The starting design is a 91-residue minibinder set against subunit F of a bacterial V-type ATP synthase. All structures and outcomes described here are computed predictions, not measurements.

Target sequence: MAVITDAETATGFRLAGVEVHEASDPQAALPHLRALVAADYGLVAVNESLLKGTEDEVSRLMRDRDLPIIIPFPAPQEHLESGEDYIARLVKEHIGFYVKLR

Starting binder sequence: SKRKKKVLREFLEVLEKADSRTAVIGLVILKPFLKEVPEDLGLSPEKVEEAQQAIIEAMEELAEAGDFDSEEAKEAAARSKRAVEKALDSD

Backbone model:
Amino acid sequence: MAVITDAETATGFRLAGVEVHEASDPQAALPHLRALVAADYGLVAVNESLLKGTEDEVSRLMRDRDLPIIIPFPAPQEHLESGEDYIARLVKEHIGFYVKLR
Amino acid sequence: SKRKKKVLREFLEVLEKADSRTAVIGLVILKPFLKEVPEDLGLSPEKVEEAQQAIIEAMEELAEAGDFDSEEAKEAAARSKRAVEKALDSD
């Protein structure tokens, strides 16, 4: 598997032994995605902000292909979120809103 | 296919090695991945649902730990990995 994401998120994936390609905007991410599609990966995970405005190009790239499976994931909001706030938001978004009673 | 099973093994290794922040992101990615490839992994709908529930519980435990660098968070991540592995093991 490989990951295309921002520099902050990239560090944790690298330390876990994952191939990571950093990009700061969708136009910088697109060449990485093309290379990974050509390189026979099973999964490419992408910071969702790096796919904005390239959806048609990605669809053309993946025409006639089963792999890689491309999975977007949410990005932290740079100046509005701590790392802990980001993780709490990811959990809330994926399991619904919970009110802790205890 | 062998490629998709290799990806699943890679995910489980990431969950084992990652800090809690990266582990939560990994779980967020793994959840839809299992829905994309259940037949290729030999997973019944029931096993996919069990794995999905285990992923949700793992994310809840990691969020409740609060301090992702704490020993409690590290233990939650390890339990989460084992729970996901167990749910995916059809044998």

Three binder helices meet a largely hydrophobic surface. Helix 1 lies along the target's Met1, Gly42, Leu43 and Leu67. Helix 2 crosses the target's Phe13 and its strand residues Ala45, Ile71 and Phe73. Helix 3 rests on the target helix bearing Val91. Every mutation is made in the binder, and each mutant is compared with the template, the best design so far.

The first mutant changes Ile25 to Tyr and Glu64 to Pro. Ile25, in helix 2, sits against the target's Phe13, Phe73 and Tyr86, while Glu64 has no steady partner. Predicted affinity falls sharply. Tyr25 loses Phe73 and reaches the target's Thr9 and Pro76 instead. The ring may be too large for this site, but proline could also disrupt helix 3.

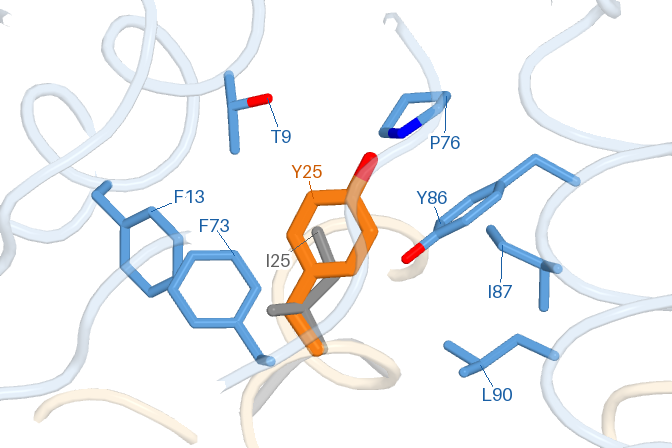
Ile25 to Tyr near the target's Phe13, Phe73 and Tyr86, with the old side chain gray, the new one orange and target residues blue. The close-ups each come from a single predicted structure, whose polar contacts are dashed; a bond that most other predictions lack is treated as absent in the text.

Next, Val28 goes to Tyr and Met59 to Ile. Val28 touches the target's Leu90 and His94, and Met59 its Val91 and His94. The mutant comes out far behind in the prediction. Tyr28 now meets the target's Phe73 and Pro74, Ile59 only grazes the surface, and the binder shifts. A bulky ring and a shorter, branched side chain may together spoil the fit.

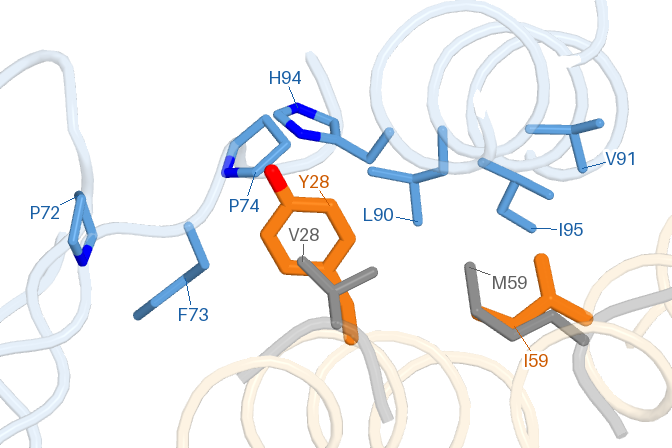
Val28 to Tyr and Met59 to Ile, with the target's Phe73, Leu90, Val91 and His94.

In helix 1, Lys4 changes to Gln and Val14 to Glu. They lie against the target's Leu67 and Val18, respectively. The pair is predicted to impair binding severely. No reliable placement of the binder emerges, so there are no new contacts to read. A charge beside the hydrophobic Val18 is one plausible cause.

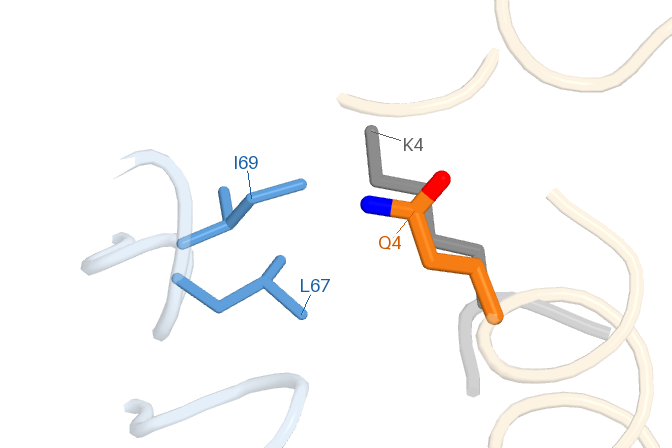
Lys4 to Gln, laid onto the template's pose, beside the target's Leu67 and Ile69.

Ala18 to Leu comes with Gln52 to Asn. Ala18, in a loop, brushes the target's Ala16, and Gln52, in helix 3, makes no regular contact. Predicted affinity drops steeply. The binder's position is again uncertain, and the sparse original contacts do not explain the loss.

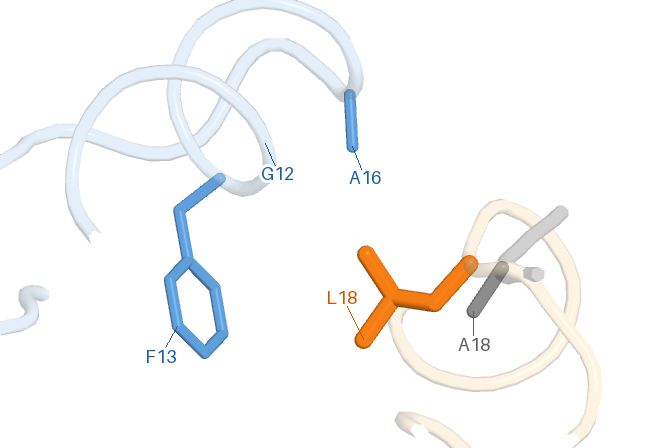
Ala18 to Leu, near the target's Gly12, Phe13 and Ala16.

Another mutant takes Phe11 to Asn and Arg21 to Asn. Phe11 covers the target's Met1 and Leu43, and Arg21 leans on its Ile87. This design lands well behind in the prediction. Asn11 hardly reaches its old partners, and Asn21 only skims the target's Gly83. Short polar side chains probably leave hydrophobic surface uncovered, though the two effects cannot be separated.

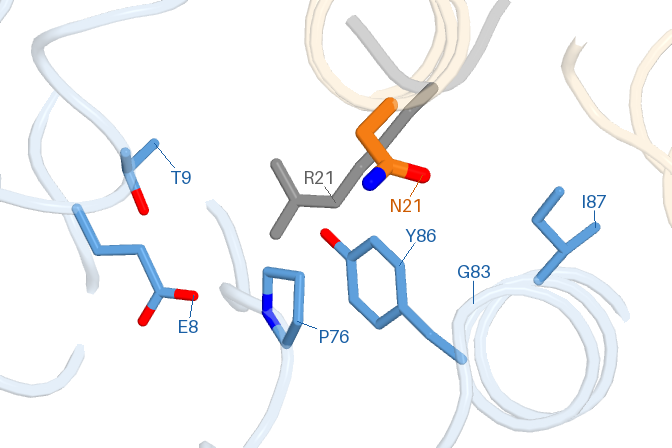
Arg21 to Asn, with the target's Gly83, Tyr86 and Ile87.

Glu10 to Asp and Asp67 to Glu both preserve charge. Glu10 hydrogen-bonds to the backbone of the target's Met1, while Asp67 lightly touches its Glu84. Predicted affinity is essentially unchanged, and the template stays. Asp10 loses the hydrogen bond and Glu67 lies near the like-charged Glu84, suggesting that neither peripheral site matters much.

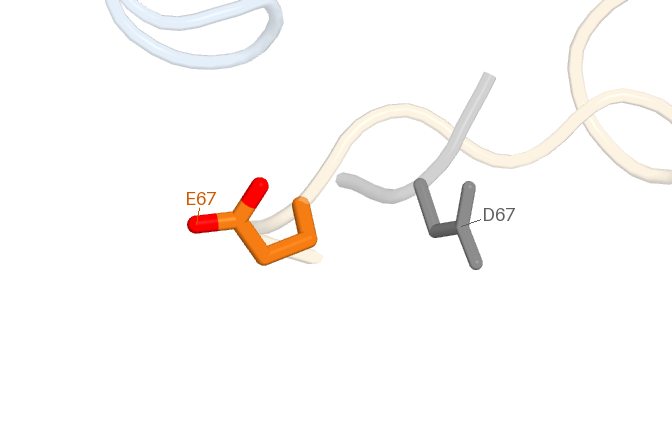
Asp67 to Glu, with the old binder laid onto the new pose and no target residue close enough to draw.

Glu10, with its bond to the target's Met1, now goes to Ser, along with Thr22 to Ser. Thr22 begins helix 2 against the target's Gly12 and Phe13. The mutations are predicted to weaken binding greatly, and no dependable pose is found. Since Asp10 gave up the hydrogen bond harmlessly, suspicion falls on the lost methyl group of Thr22, though it is not tested alone.

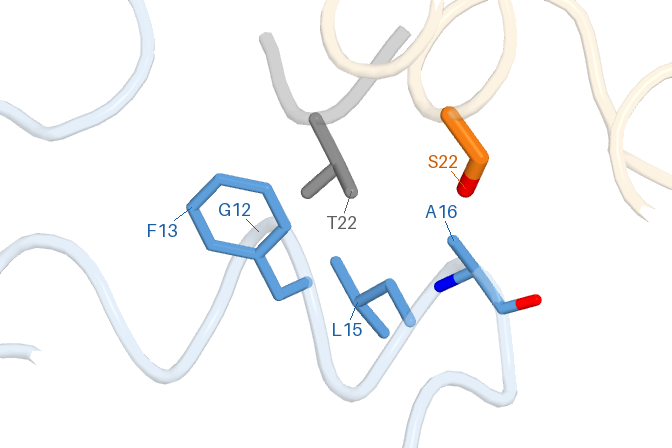
Thr22 to Ser, beside the target's Gly12, Phe13 and Ala16.

Val7 to Ile is paired with Pro32 to Arg. Val7 rests on the target's Gly42 and Leu43, and Pro32, within helix 2, on its Ile71. The mutant comes out ahead in the prediction and becomes the template. Arg32 keeps Ile71, forms a salt bridge with the target's Glu48 and hydrogen-bonds to the backbone of its Pro72. Ile7 touches the target's Gly42 and Leu67, and Lys4 gains a salt bridge to the target's Asp66. Arginine seems suited to lying across hydrophobic surface and reaching polar partners beyond. Removing proline may also steady the helix, and Ile7 may share the credit.

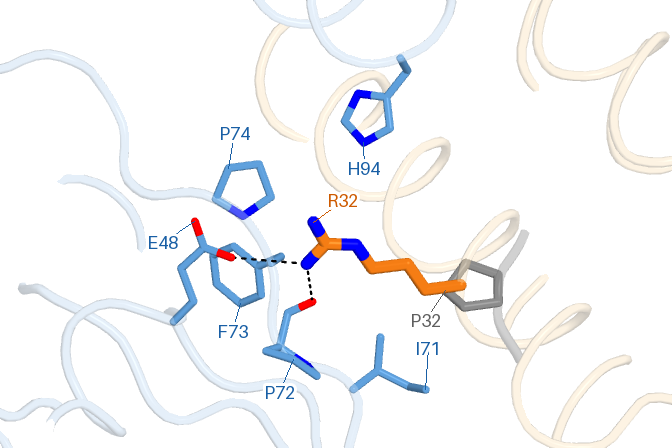
Pro32 to Arg, with the target's Glu48, Ile71 and Pro72.

On this template, Arg32 changes to Glu and Glu36 to Leu. Both touch the target's Ile71, and Arg32 also holds Glu48 and Pro72. Predicted affinity falls. Both replacements still lie on Ile71, but the salt bridge and backbone hydrogen bond vanish. Losing these, and bringing an acid toward the target's Glu48, is the likely cost.

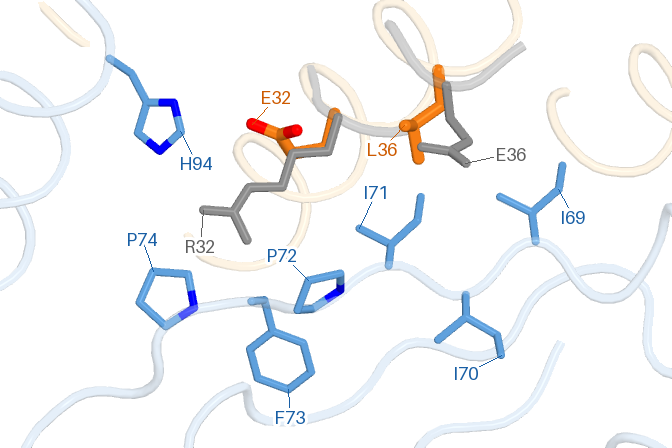
Arg32 to Glu and Glu36 to Leu, near the target's Ile69, Ile71 and Pro72.

Ala18 to Lys accompanies Ile29 to Val. Ala18 just reaches the target's Ala16, whereas Ile29 nestles among its Phe13, Ala45, Ile71 and Phe73. The result trails far behind in the prediction. Lys18 settles against Ala16, while Val29 loses Phe13, and the binder's Val14, Val28 and Phe33 each lose a contact. One carbon fewer may loosen the central packing, although Lys18 could contribute.

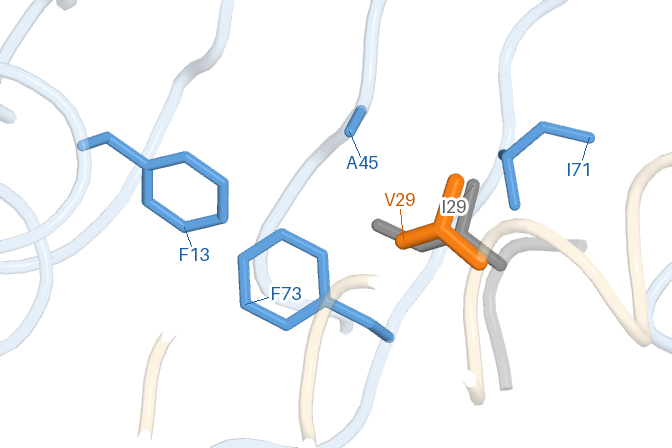
Ile29 to Val, among the target's Phe13, Ala45, Ile71 and Phe73.

Val37 to Ser and Glu60 to Ala alter residues touching the target's Ile69 and Ile95, respectively. The mutant comes out level in the prediction and is not kept. Neither smaller side chain holds a steady contact, so these outlying interactions appear dispensable.

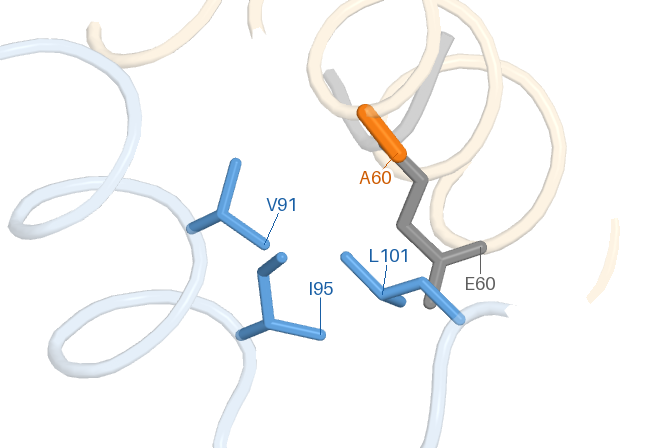
Glu60 to Ala, with the target's Val91, Ile95 and Leu101.

Next come Val24 to Pro and Ile56 to Asp. Val24, early in helix 2, touches the target's Ile87, and Ile56, in helix 3, grazes its Ile95. The pair is predicted to improve binding, and this mutant becomes the template, retaining Ile7 and Arg32. Pro24 fits against the target's Gly83, Tyr86 and Ile87, and Asp56 meets its Phe97. The binder's Arg21, Lys31 and Arg32 pick up the target's Leu80, Gly96 and Pro74, respectively, while Met59 leaves Leu90 and Val91. Proline is often tolerated in a helix's first turn, and its compact ring may supply the gain, though neither mutation is isolated.

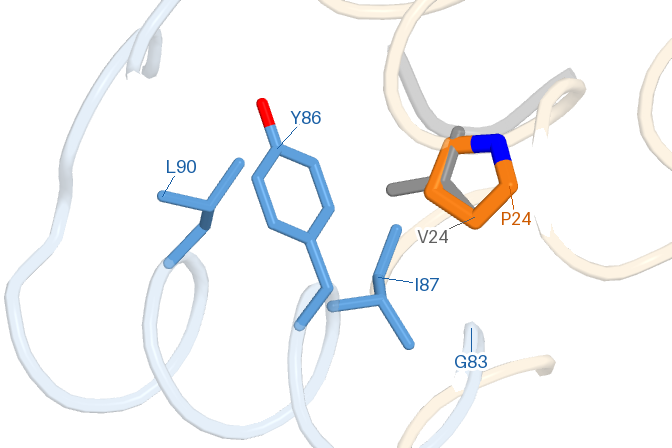
Val24 to Pro, with the target's Gly83, Tyr86 and Ile87.

Glu36 then goes to Lys and Gln53 to Arg. Glu36 lies on the target's Ile71, and Gln53 has no steady partner. Predicted affinity holds about steady, so the template stands. Lys36 adds the target's Ile69 and a hydrogen bond to its Ile70 backbone, while Arg53 finds nothing. Contacts lost by the binder's Lys31, Lys35 and Val37 may offset the additions.

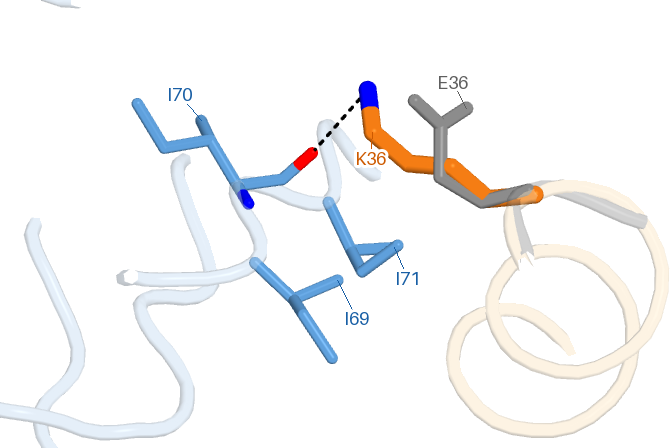
Glu36 to Lys, beside the target's Ile69, Ile70 and Ile71.

Gln53 to Arg is also combined with Lys2 to Arg. Neither original residue regularly touches the target. The prediction shows no real change, and both mutations are set aside. The arginines make no lasting contact either, as expected for positions outside the interface.

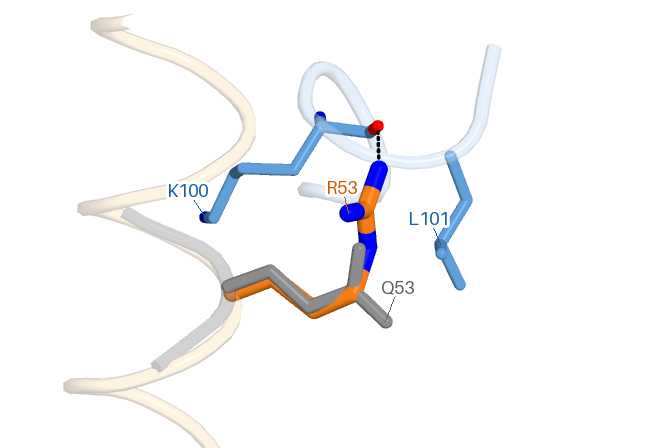
Gln53 to Arg, with the target's Lys100 and Leu101.

Arg3 to His is made with Glu49 to Leu. Arg3 forms a salt bridge with the target's Asp40 and touches its Leu67, while Glu49 rests on its Tyr98. The mutant roughly ties with the template in the prediction and is not adopted. His3 loses both partners, and Leu49 keeps Tyr98. A salt bridge at the end of a helix, probably exposed to water, seems to be worth little.

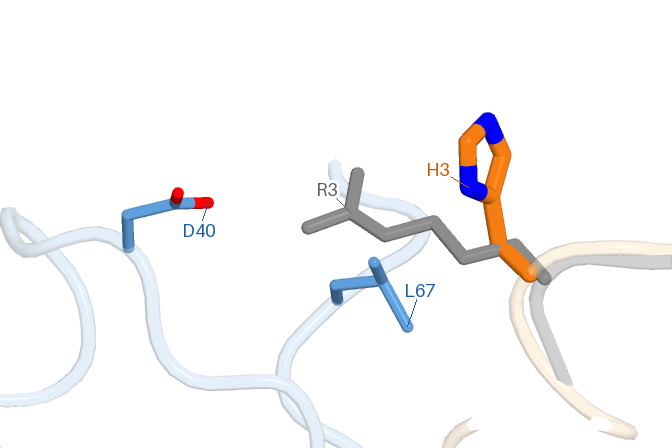
Arg3 to His, near the target's Asp40 and Leu67.

Ala18 to Leu returns, now with Arg21 to Gln. Ala18 brushes the target's Ala16, and Arg21 touches its Leu80 and bonds to its Glu81 backbone. Predicted affinity barely moves, leaving the template in place. Leu18 reaches the target's Phe13, and Gln21 hydrogen-bonds to the backbone of its Glu81 and Gly83. Leucine is therefore tolerated here, and the earlier loss may reflect Gln52 to Asn or the different template.

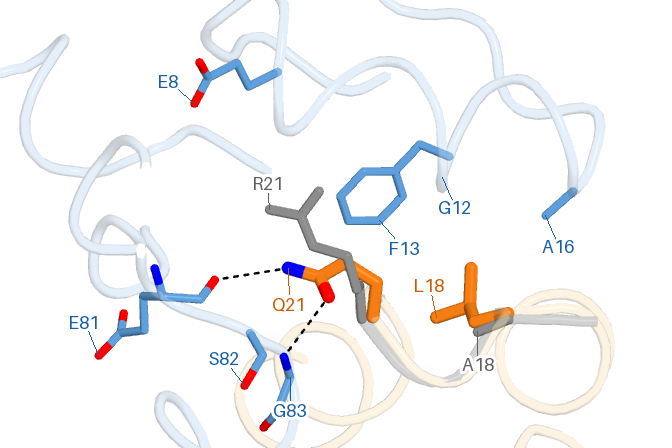
Arg21 to Gln and Ala18 to Leu, with the target's Phe13, Ala16, Glu81 and Gly83.

In helix 3, Gln52 changes to Val and Asp56 to Lys. In this template they touch the target's Tyr98 and Phe97, respectively. The mutations are predicted to leave binding much as it is, and neither is retained. Both contacts disappear. That even a charge reversal is tolerated suggests Pro24 mattered more than Asp56 in the earlier gain, unless removing Ile56 itself helped.

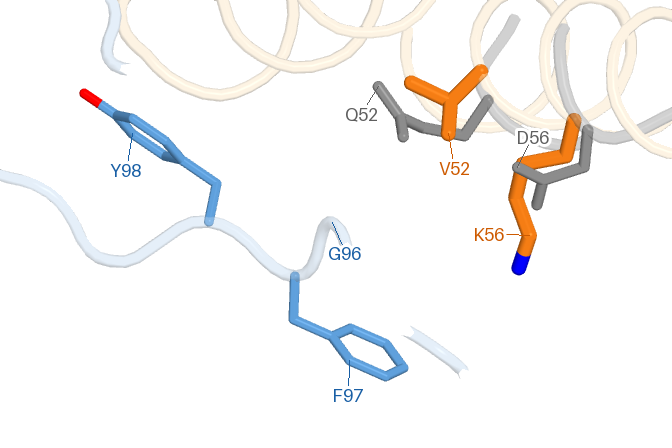
Asp56 to Lys and Gln52 to Val, with the target's Gly96, Phe97 and Tyr98.

Val28 to Lys is joined by Arg32 to Met. Val28 now sits on the target's Pro74, and Arg32 engages its Glu48, Ile71, Pro72 and Pro74. The mutant comes out behind in the prediction. Lys28 hydrogen-bonds to the backbone of the target's Leu90 and Glu93, and Met32 lies against its Ile71, Pro72 and Ile95. However, Arg32's polar bonds are gone, and the binder's Arg21 and Pro24 lose contacts. As with Glu32, packing alone seems not to replace arginine, though a longer residue at 28 may also hurt.

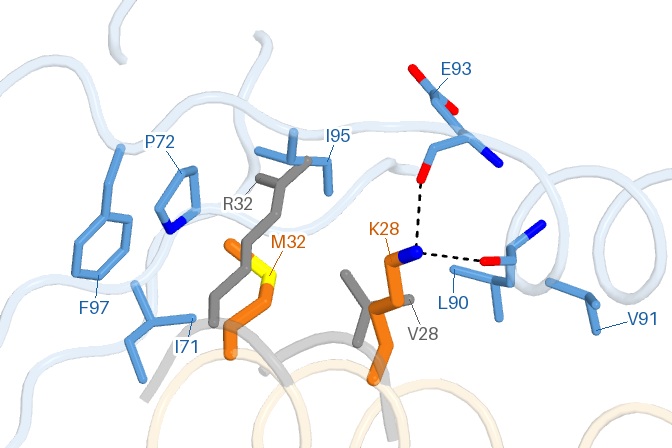
Arg32 to Met and Val28 to Lys, with the target's Ile71, Pro72, Leu90, Glu93 and Ile95.

The best design overall carries Val7 to Ile, Val24 to Pro, Pro32 to Arg and Ile56 to Asp. It comes out far ahead of the starting design in the prediction, and its interface is modelled with confidence.

Final binder sequence: SKRKKKILREFLEVLEKADSRTAPIGLVILKRFLKEVPEDLGLSPEKVEEAQQAIDEAMEELAEAGDFDSEEAKEAAARSKRAVEKALDSD

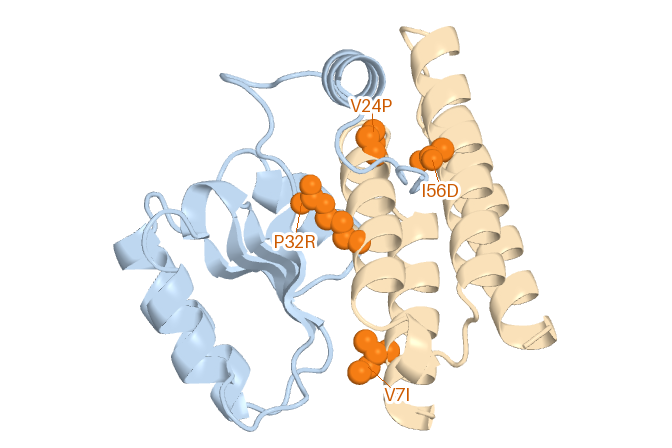
The final complex, with the target pale blue, the binder pale orange and the side chains that differ from the start as orange spheres.

Because all mutations come in pairs, lessons about single positions remain inferences. The predictions favor a closely fitted helix 2, with Ile25 and Ile29 on the target's patch around Phe13 and Phe73, Thr22 beside its Gly12, compact Pro24 against its Tyr86 and Ile87, and a small hydrophobic residue at 28. At 32 they favor arginine, which covers the target's Ile71 while bonding to Glu48 and the Pro72 backbone. Along helix 1 they favor hydrophobic Ile7, Phe11 and Val14, facing the target's Leu67, Leu43, Met1 and Val18.

The predictions disfavor tyrosine at binder positions 25 and 28, smaller side chains at 22 and 29, polar residues at 11 and 14, glutamate or methionine at 32, and probably proline within helix 3. Binder positions 2, 3, 36, 37, 49, 53, 56, 60 and 67 accept changes with little predicted effect. New contacts at these margins bring no evident gain, so the modelled advantage appears to lie in a snug hydrophobic center with one well-placed arginine beside it.